Nanobody substitutions against a YlbF family regulator

The target was a YlbF family regulator from Chloroflexota: METILSPTMQEATNVFISNLLASEAFIRYHQSQTLLDHDSKAQALLNQLSQAQTDLRKKQAESSLSKDEIDSLRALQTQARENDVIQGYADAQQDVIKFLREINEEINQLLGIDFASFTKHSGCC

The starting nanobody, numbered sequentially rather than by an antibody scheme, was: EVQLVESGGGLVQPGGSLRLSCAASGFTFSTYVMAWFRQAPGKEREGVSGINSGDGSTYYADSVKGRFTISSDNAKNTVYLQMNSLRPEDTAVYYCARGDGIMEVILHEDLYDYWGKGTLVTVSS

A model of the two together, with the target as the first chain:
Amino acid sequence: METILSPTMQEATNVFISNLLASEAFIRYHQSQTLLDHDSKAQALLNQLSQAQTDLRKKQAESSLSKDEIDSLRALQTQARENDVIQGYADAQQDVIKFLREINEEINQLLGIDFASFTKHSGCC
Amino acid sequence: EVQLVESGGGLVQPGGSLRLSCAASGFTFSTYVMAWFRQAPGKEREGVSGINSGDGSTYYADSVKGRFTISSDNAKNTVYLQMNSLRPEDTAVYYCARGDGIMEVILHEDLYDYWGKGTLVTVSS
Repeated sequence: METILSPTMQEATNVFISNLLASEAFIRYHQSQTLLDHDSKAQALLNQLSQAQTDLRKKQAESSLSKDEIDSLRALQTQARENDVIQGYADAQQDVIKFLREINEEINQLLGIDFASFTKHSGCC
Repeated sequence: EVQLVESGGGLVQPGGSLRLSCAASGFTFSTYVMAWFRQAPGKEREGVSGINSGDGSTYYADSVKGRFTISSDNAKNTVYLQMNSLRPEDTAVYYCARGDGIMEVILHEDLYDYWGKGTLVTVSS
């Protein structure tokens, strides 16, 4: 299917994305992803966190949460907060979100519309 | 320096409705859960409902399921609790809480790091 974007608009979009990816925020985010991808201890901790949360969600539905299991989950959360690779990734992710929000606000002001709202389906968010 | 401010509490007759709001400041949304807890006089604080920041999945305590609805407006950094068909046993101070680094909605207060001051809901004829 043909896009409605002209070749000129497609090229401008590509330049814009290239500038986004070259920004300090995106570079830090990609560097942090790379560090995480190469840190098996950090990955194992995140997997343990994910599994513990899934297990507790199931037990909550059965009204069988135990303090020992909650305490175990808190211990994992504490370990994650003390892990520099995990925290570096979380911080970089927050910086990218903040950066993208500033860009969206600039687009809104330049276009005179709520850009994000125009791209949504008429459903609930 | 996360701050959570609840509003919308008040006196209402049985069968009535109220909508609680929780305005958040001091952070940009990332991976977290927002939840409502309540504490009736002389009772332990209990979980009411929660919502996941990522996929918007929700959980409700059995005592409020079908009567209460949690929702969020990320553009306003606000979460809401629509309370319908209110009963005298719903009388409590309602607290907004935030748990960072979790994605499963688990309504155990030890998993939440930031708390609002609470808003009083009184259901009485």

All structures and binding effects described here were computed by a predictive model, not measured in a laboratory.

The binder with asparagine in place of both Leu111 and Asp113, in CDR3, was predicted to be a far weaker hit than the starting design, which served as the reference. Leu111 had rested against target Ile70, Leu73 and Arg74, while Asp113 formed salt bridges with target Arg74 and Arg81. Asparagine offers neither a hydrophobic surface nor a charge, a plausible explanation, although the mutant could not be placed reliably.

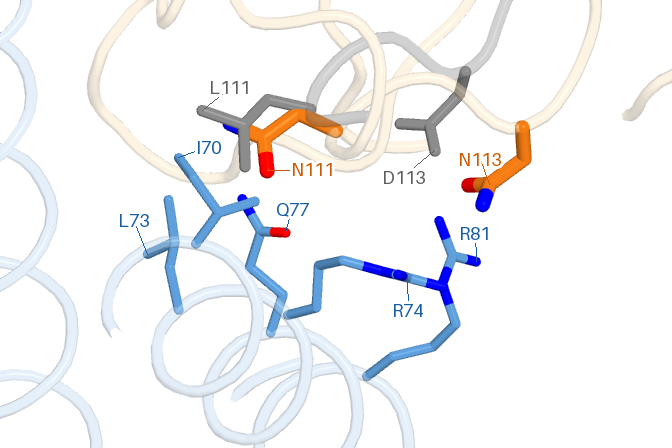
Asparagine at binder positions 111 and 113, with old side chains gray, new ones orange, and target residues including Ile70, Leu73, Arg74 and Arg81 blue. The close-ups each come from a single predicted structure, whose polar contacts are dashed; the text goes by what most predictions agree on, which may be fewer bonds.

According to the prediction, the mutant with tyrosine in place of Thr31, threonine in place of Ile106 and phenylalanine in place of Leu107 bound far worse than the reference. Its position was uncertain. In CDR3, Ile106 had packed against target Gln53, Leu56 and Leu65, a patch that the smaller, more polar threonine may have covered poorly.

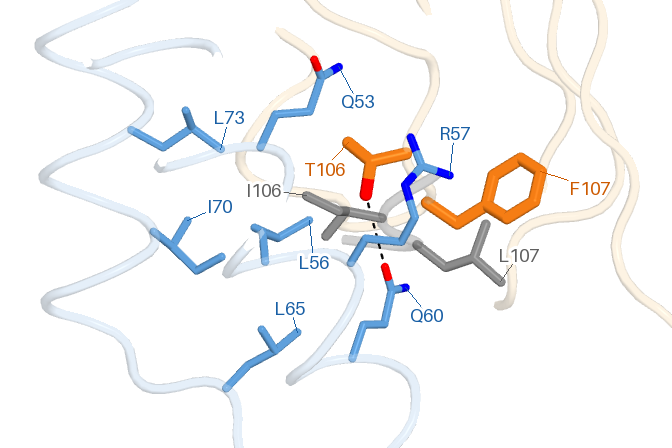
Binder substitutions Thr106 and Phe107, with target Gln53, Leu56, Gln60 and Leu65.

The short version for tyrosine in place of Leu107 and glycine in place of Asp110 was likely much worse binding. The original CDR3 residues had made backbone hydrogen bonds with target Gln60 and Arg74, respectively. Glycine may have loosened the loop, or tyrosine crowded it, but no dependable structure emerged to decide the matter.

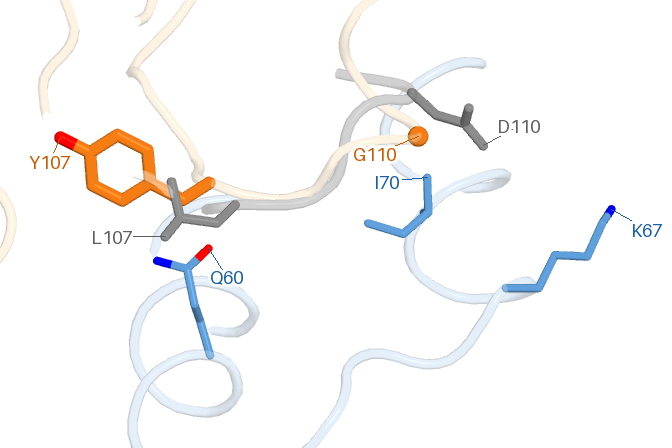
Binder substitutions Tyr107 and Gly110, with target Gln60, Lys67 and Ile70.

Serine in place of Glu104 and tyrosine in place of Asp110 rendered the binder far less potent in predicted binding. Glu104, in CDR3, had lain against target Gln53 and formed a salt bridge with target Arg57, which short, neutral serine cannot do. The model found no convincing placement, and the tyrosine may also have contributed.

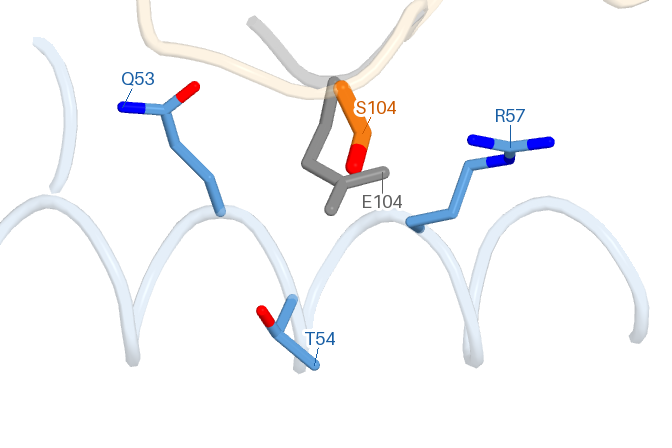
Binder substitution Ser104, overlaid on the reference pose, with target Gln53, Thr54 and Arg57.

With serine in place of Phe29, glutamine in place of Ser30 and valine in place of Tyr59, the computed affinity was higher. In CDR1, Ser30 had only grazed target Gln94, whereas the longer Gln30 packed against it and hydrogen-bonded to target Asp95. Binder position 29 made no lasting contact either way, and Val59 in CDR2 gave up the packing on target Gln60. Glutamine's reach was a plausible, though not isolated, source of the gain. This mutant became the reference.

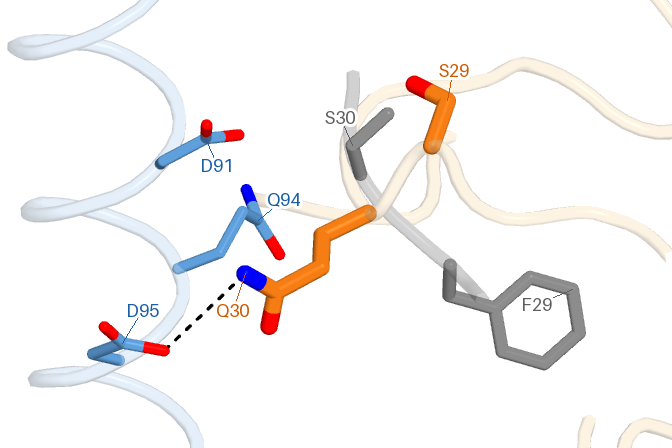
Binder substitutions Ser29 and Gln30, with the earlier binder overlaid on the mutant's pose, beside target Asp91, Gln94 and Asp95.

With isoleucine in place of Glu104, phenylalanine in place of His108 and asparagine in place of Asp113, the predicted affinity sank far below the reference. Phe108 spread onto target Leu56 and Gln60, but the salt bridges from binder Glu104 to target Arg57 and from binder Asp113 to target Arg74 disappeared. Extra packing apparently could not replace charge pairing.

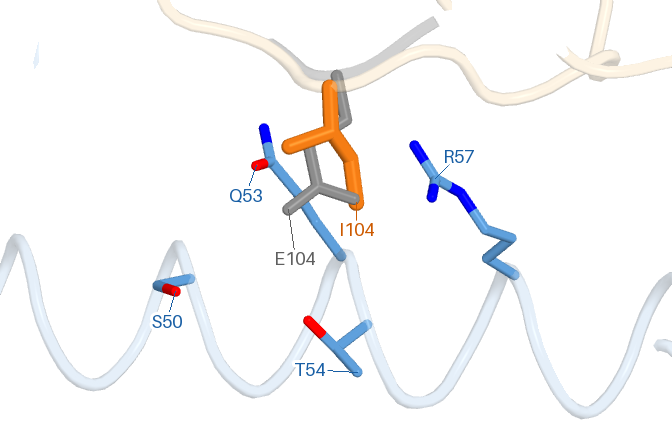
Binder substitution Ile104, with target Ser50, Gln53, Thr54 and Arg57.

The binder with tyrosine in place of Ile102, arginine in place of Glu104 and leucine in place of Asp110 was modelled as a far weaker hit. In CDR3, Ile102 had packed against target Leu49 and Ala90; the tyrosine kept Ala90 but traded Leu49 for Ala80 and Ile86. Arg104 brought a positive charge close to target Arg57, probably turning attraction into repulsion.

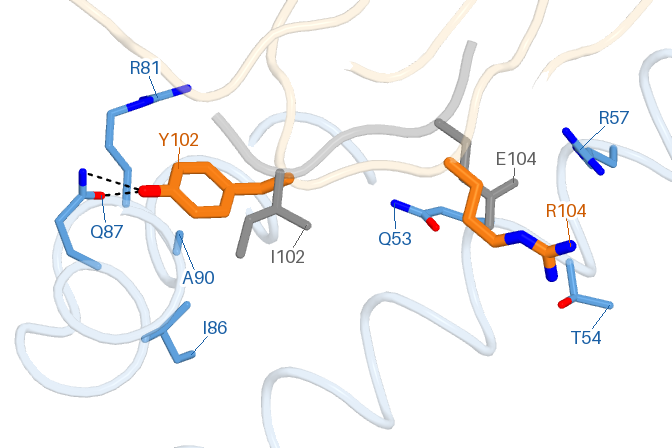
Binder substitutions Tyr102 and Arg104, with target Gln53, Arg57, Ile86 and Ala90.

According to the prediction, the mutant with leucine in place of Ile102 and histidine in place of Ile106 bound worse than the reference. His106 retained the packing on target Gln53, Leu56 and Arg57, but Leu102 merely brushed target Leu49 and Ala90. Leucine matches isoleucine in size but branches farther from the backbone, so shape may have mattered.

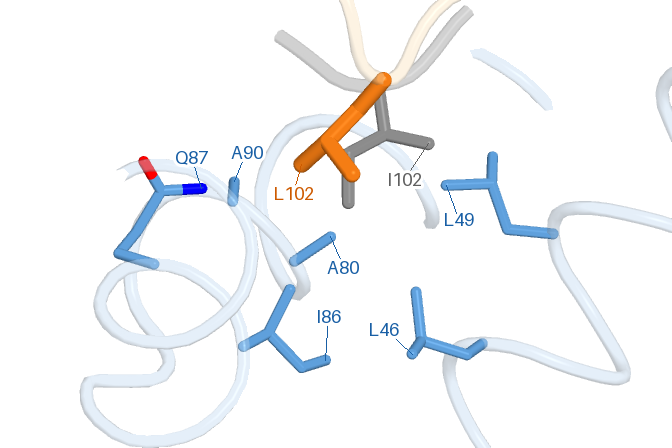
Binder substitution Leu102, with target Leu46, Leu49, Ile86 and Ala90.

The short version for glycine in place of Ser53 and serine in place of Asp110 was no expected change in binding. Ser53 in CDR2 had only skimmed target Gln94 and Arg101, and binder position 110 stayed at the fringe of target Ile70 and Arg74. Neither original side chain seemed essential, and the reference was kept.

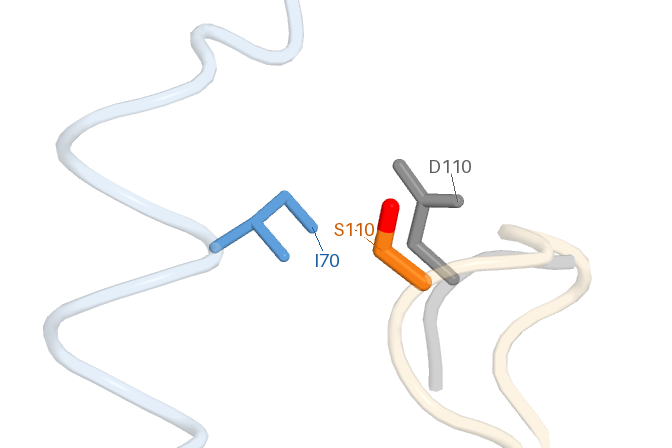
Binder substitution Ser110, with target Ile70.

Leucine in place of Ser53 and phenylalanine in place of Tyr112 rendered the binder less potent in the model. Leu53 gained a backbone hydrogen bond with target Gln94, while Phe112 remained peripheral. However, binder Gly54 lost its backbone hydrogen bond with target Arg101, and binder Gln30 its bond to target Asp95, suggesting that added bulk had shifted this edge of the interface.

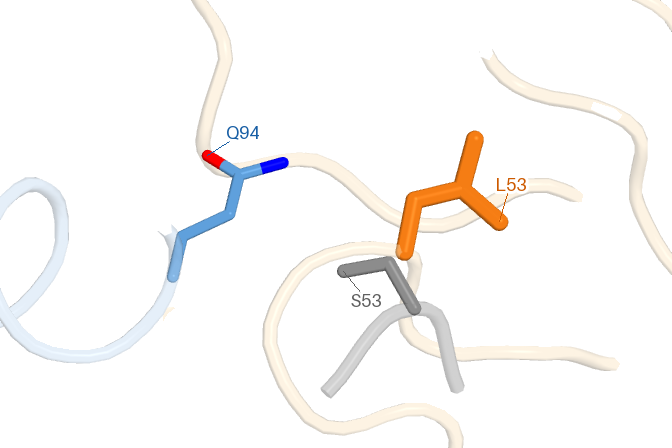
Binder substitution Leu53, with target Gln94.

With isoleucine in place of His108 and tryptophan in place of Leu111, the predicted affinity was much lower. His108 had leaned on target Leu65 and Ile70, and Leu111 on target Ile70, Leu73 and Arg74. Tryptophan may have been too large to sit against that helix, but without a trustworthy pose this remained conjecture.

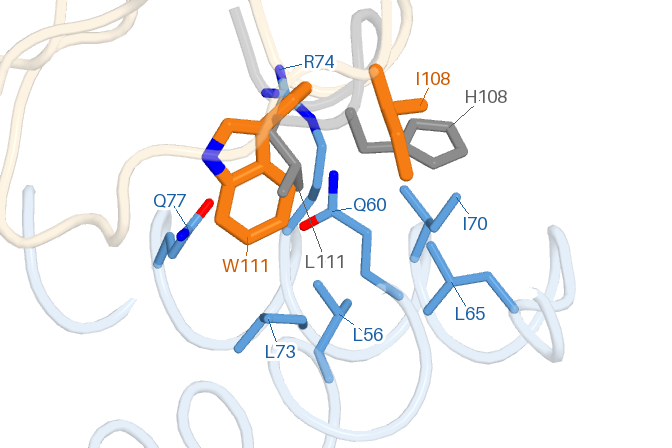
Binder substitutions Ile108 and Trp111, with target Leu65, Ile70, Leu73 and Arg74.

With aspartate in place of Ser57 and tyrosine in place of Val59, both in CDR2, the expected affinity rose above the reference. Binder Ser57 had lacked a stable partner, whereas the aspartate formed a salt bridge with target Arg57. The restored Tyr59 packed against target Arg57 and Gln60 and hydrogen-bonded to the backbone of target Ala61, which valine had not reached. Both the charge and the ring plausibly helped, and this mutant became the reference.

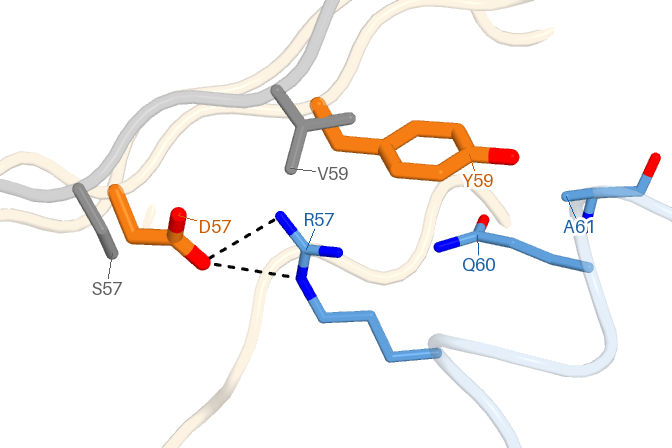
Binder substitutions Asp57 and Tyr59, with target Arg57, Gln60 and Ala61.

The binder with leucine in place of both Ile102 and Asp110 was predicted to be a weaker hit than the new reference. Leu110 added packing on target Ile70. Leu102 kept the backbone hydrogen bond with target Gln53 but no longer packed against target Leu49 and Ala90, perhaps the more valuable contacts.

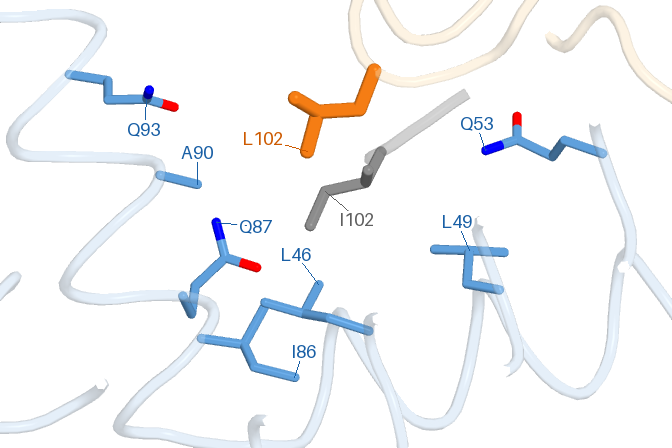
Binder substitution Leu102, with target Leu49, Gln53, Ile86 and Ala90.

According to the prediction, the mutant with glutamine in place of Asp57, valine in place of Ile102 and leucine in place of Val105 bound far worse. Neutral glutamine lost the salt bridge with target Arg57, and the shorter Val102 reached target Leu49 but not Ala90. A new backbone hydrogen bond between binder Leu105 and target Arg57 apparently could not compensate.

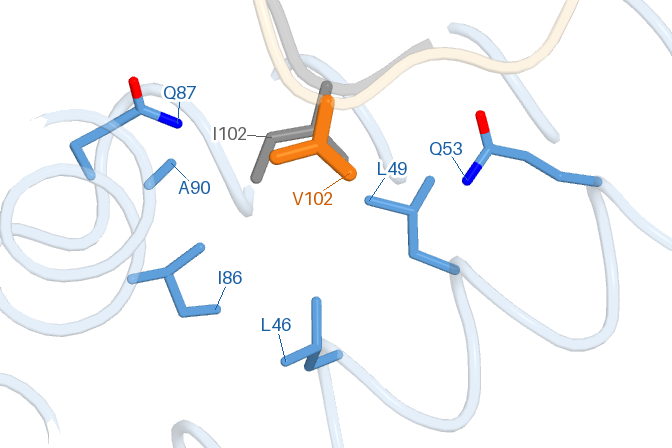
Binder substitution Val102, with target Leu49, Gln53, Ile86 and Ala90.

For leucine in place of both Gln30 and Ile102, the prediction in short was worse binding. Leu30 packed against target Lys98, but its nonpolar side chain could not hydrogen-bond to target Asp95. Leu102 again lost its packing, and the salt bridge between binder Glu104 and target Arg57 also went. Any of these could have contributed.

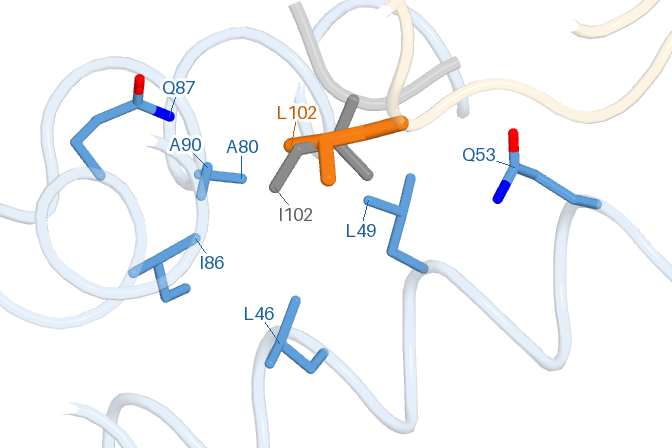
Binder substitution Leu102, with target Leu49, Gln53, Ala80 and Ala90.

Alanine in place of Tyr59, threonine in place of Asp100 and glutamate in place of Asp110 rendered the binder less potent in computed binding. Alanine forfeited tyrosine's hold on target Arg57, Gln60 and Ala61, while Glu110 lay near the negative charge of target Asp71. Both changes looked unfavorable. Binder position 100 hardly met target Arg81 in either form.

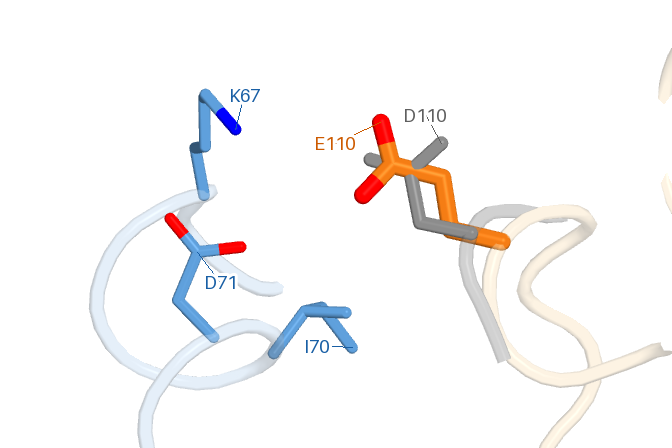
Binder substitution Glu110, with target Lys67, Ile70 and Asp71.

With asparagine in place of Thr31 and leucine in place of Ile102, the modelled affinity was lower. Asn31 in CDR1 settled against target Gln94, possibly displacing binder Gln30, which lost its contacts with target Gln94 and Asp95. Leu102 once more lacked the packing on target Leu49 and Ala90.

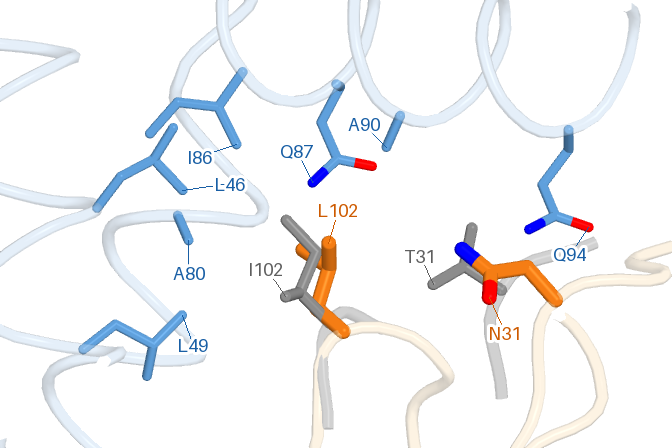
Binder substitutions Asn31 and Leu102, with target Leu49, Ala90 and Gln94.

With alanine in place of Glu104 and aspartate in place of His108, the predicted affinity fell below the reference. Asp108 still packed against target Ile70. Ala104 held on to target Gln53 but lost the hydrogen bond to target Thr54 and the salt bridge with target Arg57, again suggesting that the glutamate's carboxylate mattered.

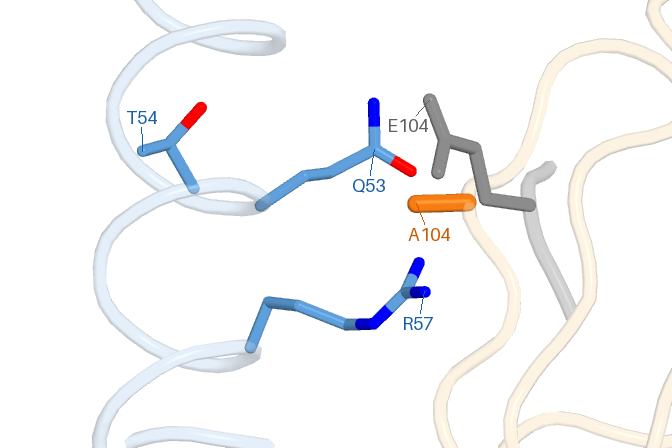
Binder substitution Ala104, with target Gln53, Thr54 and Arg57.

The best design overall carried serine in place of Phe29, glutamine in place of Ser30 and aspartate in place of Ser57, with the original Tyr59 restored. It was predicted to bind far better than the starting nanobody, with moderate confidence in the modelled interface.

Its sequence was: EVQLVESGGGLVQPGGSLRLSCAASGFTSQTYVMAWFRQAPGKEREGVSGINSGDGDTYYADSVKGRFTISSDNAKNTVYLQMNSLRPEDTAVYYCARGDGIMEVILHEDLYDYWGKGTLVTVSS

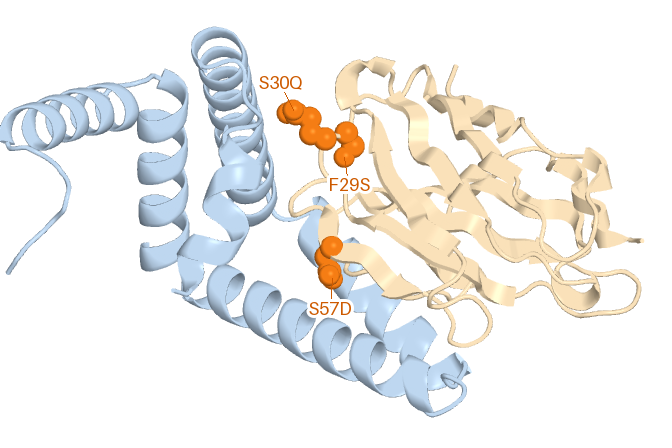
The whole final complex, with the target pale blue, the binder pale orange and side chains that differ from the start as orange spheres.

Taken together, the predictions favored acidic binder residues facing the target's arginines: Asp57 and Glu104 at target Arg57, and Asp113 at target Arg74. They also favored aliphatic side chains in CDR3, with Ile102 against target Leu49 and Ala90, Ile106 against target Gln53, Leu56 and Arg57, and Leu111 against target Ile70, Leu73 and Arg74. Backbone hydrogen bonds tied that loop to target Gln53, Gln60 and Arg74. In the other loops, the preferred residues were a long, polar Gln30 reaching target Gln94 and Asp95, and an aromatic Tyr59 beside target Arg57, Gln60 and Ala61.

The predictions disfavored mutants that removed those acids, put a positive charge beside target Arg57, or extended a negative one toward target Asp71. Every mutant that replaced binder Ile102, Ile106 or Leu111 also fared worse, even with leucine or valine at position 102, whereas small residues at binder positions 53 and 110 were tolerated together. Because substitutions always came in groups, these preferences for individual positions remained inferences.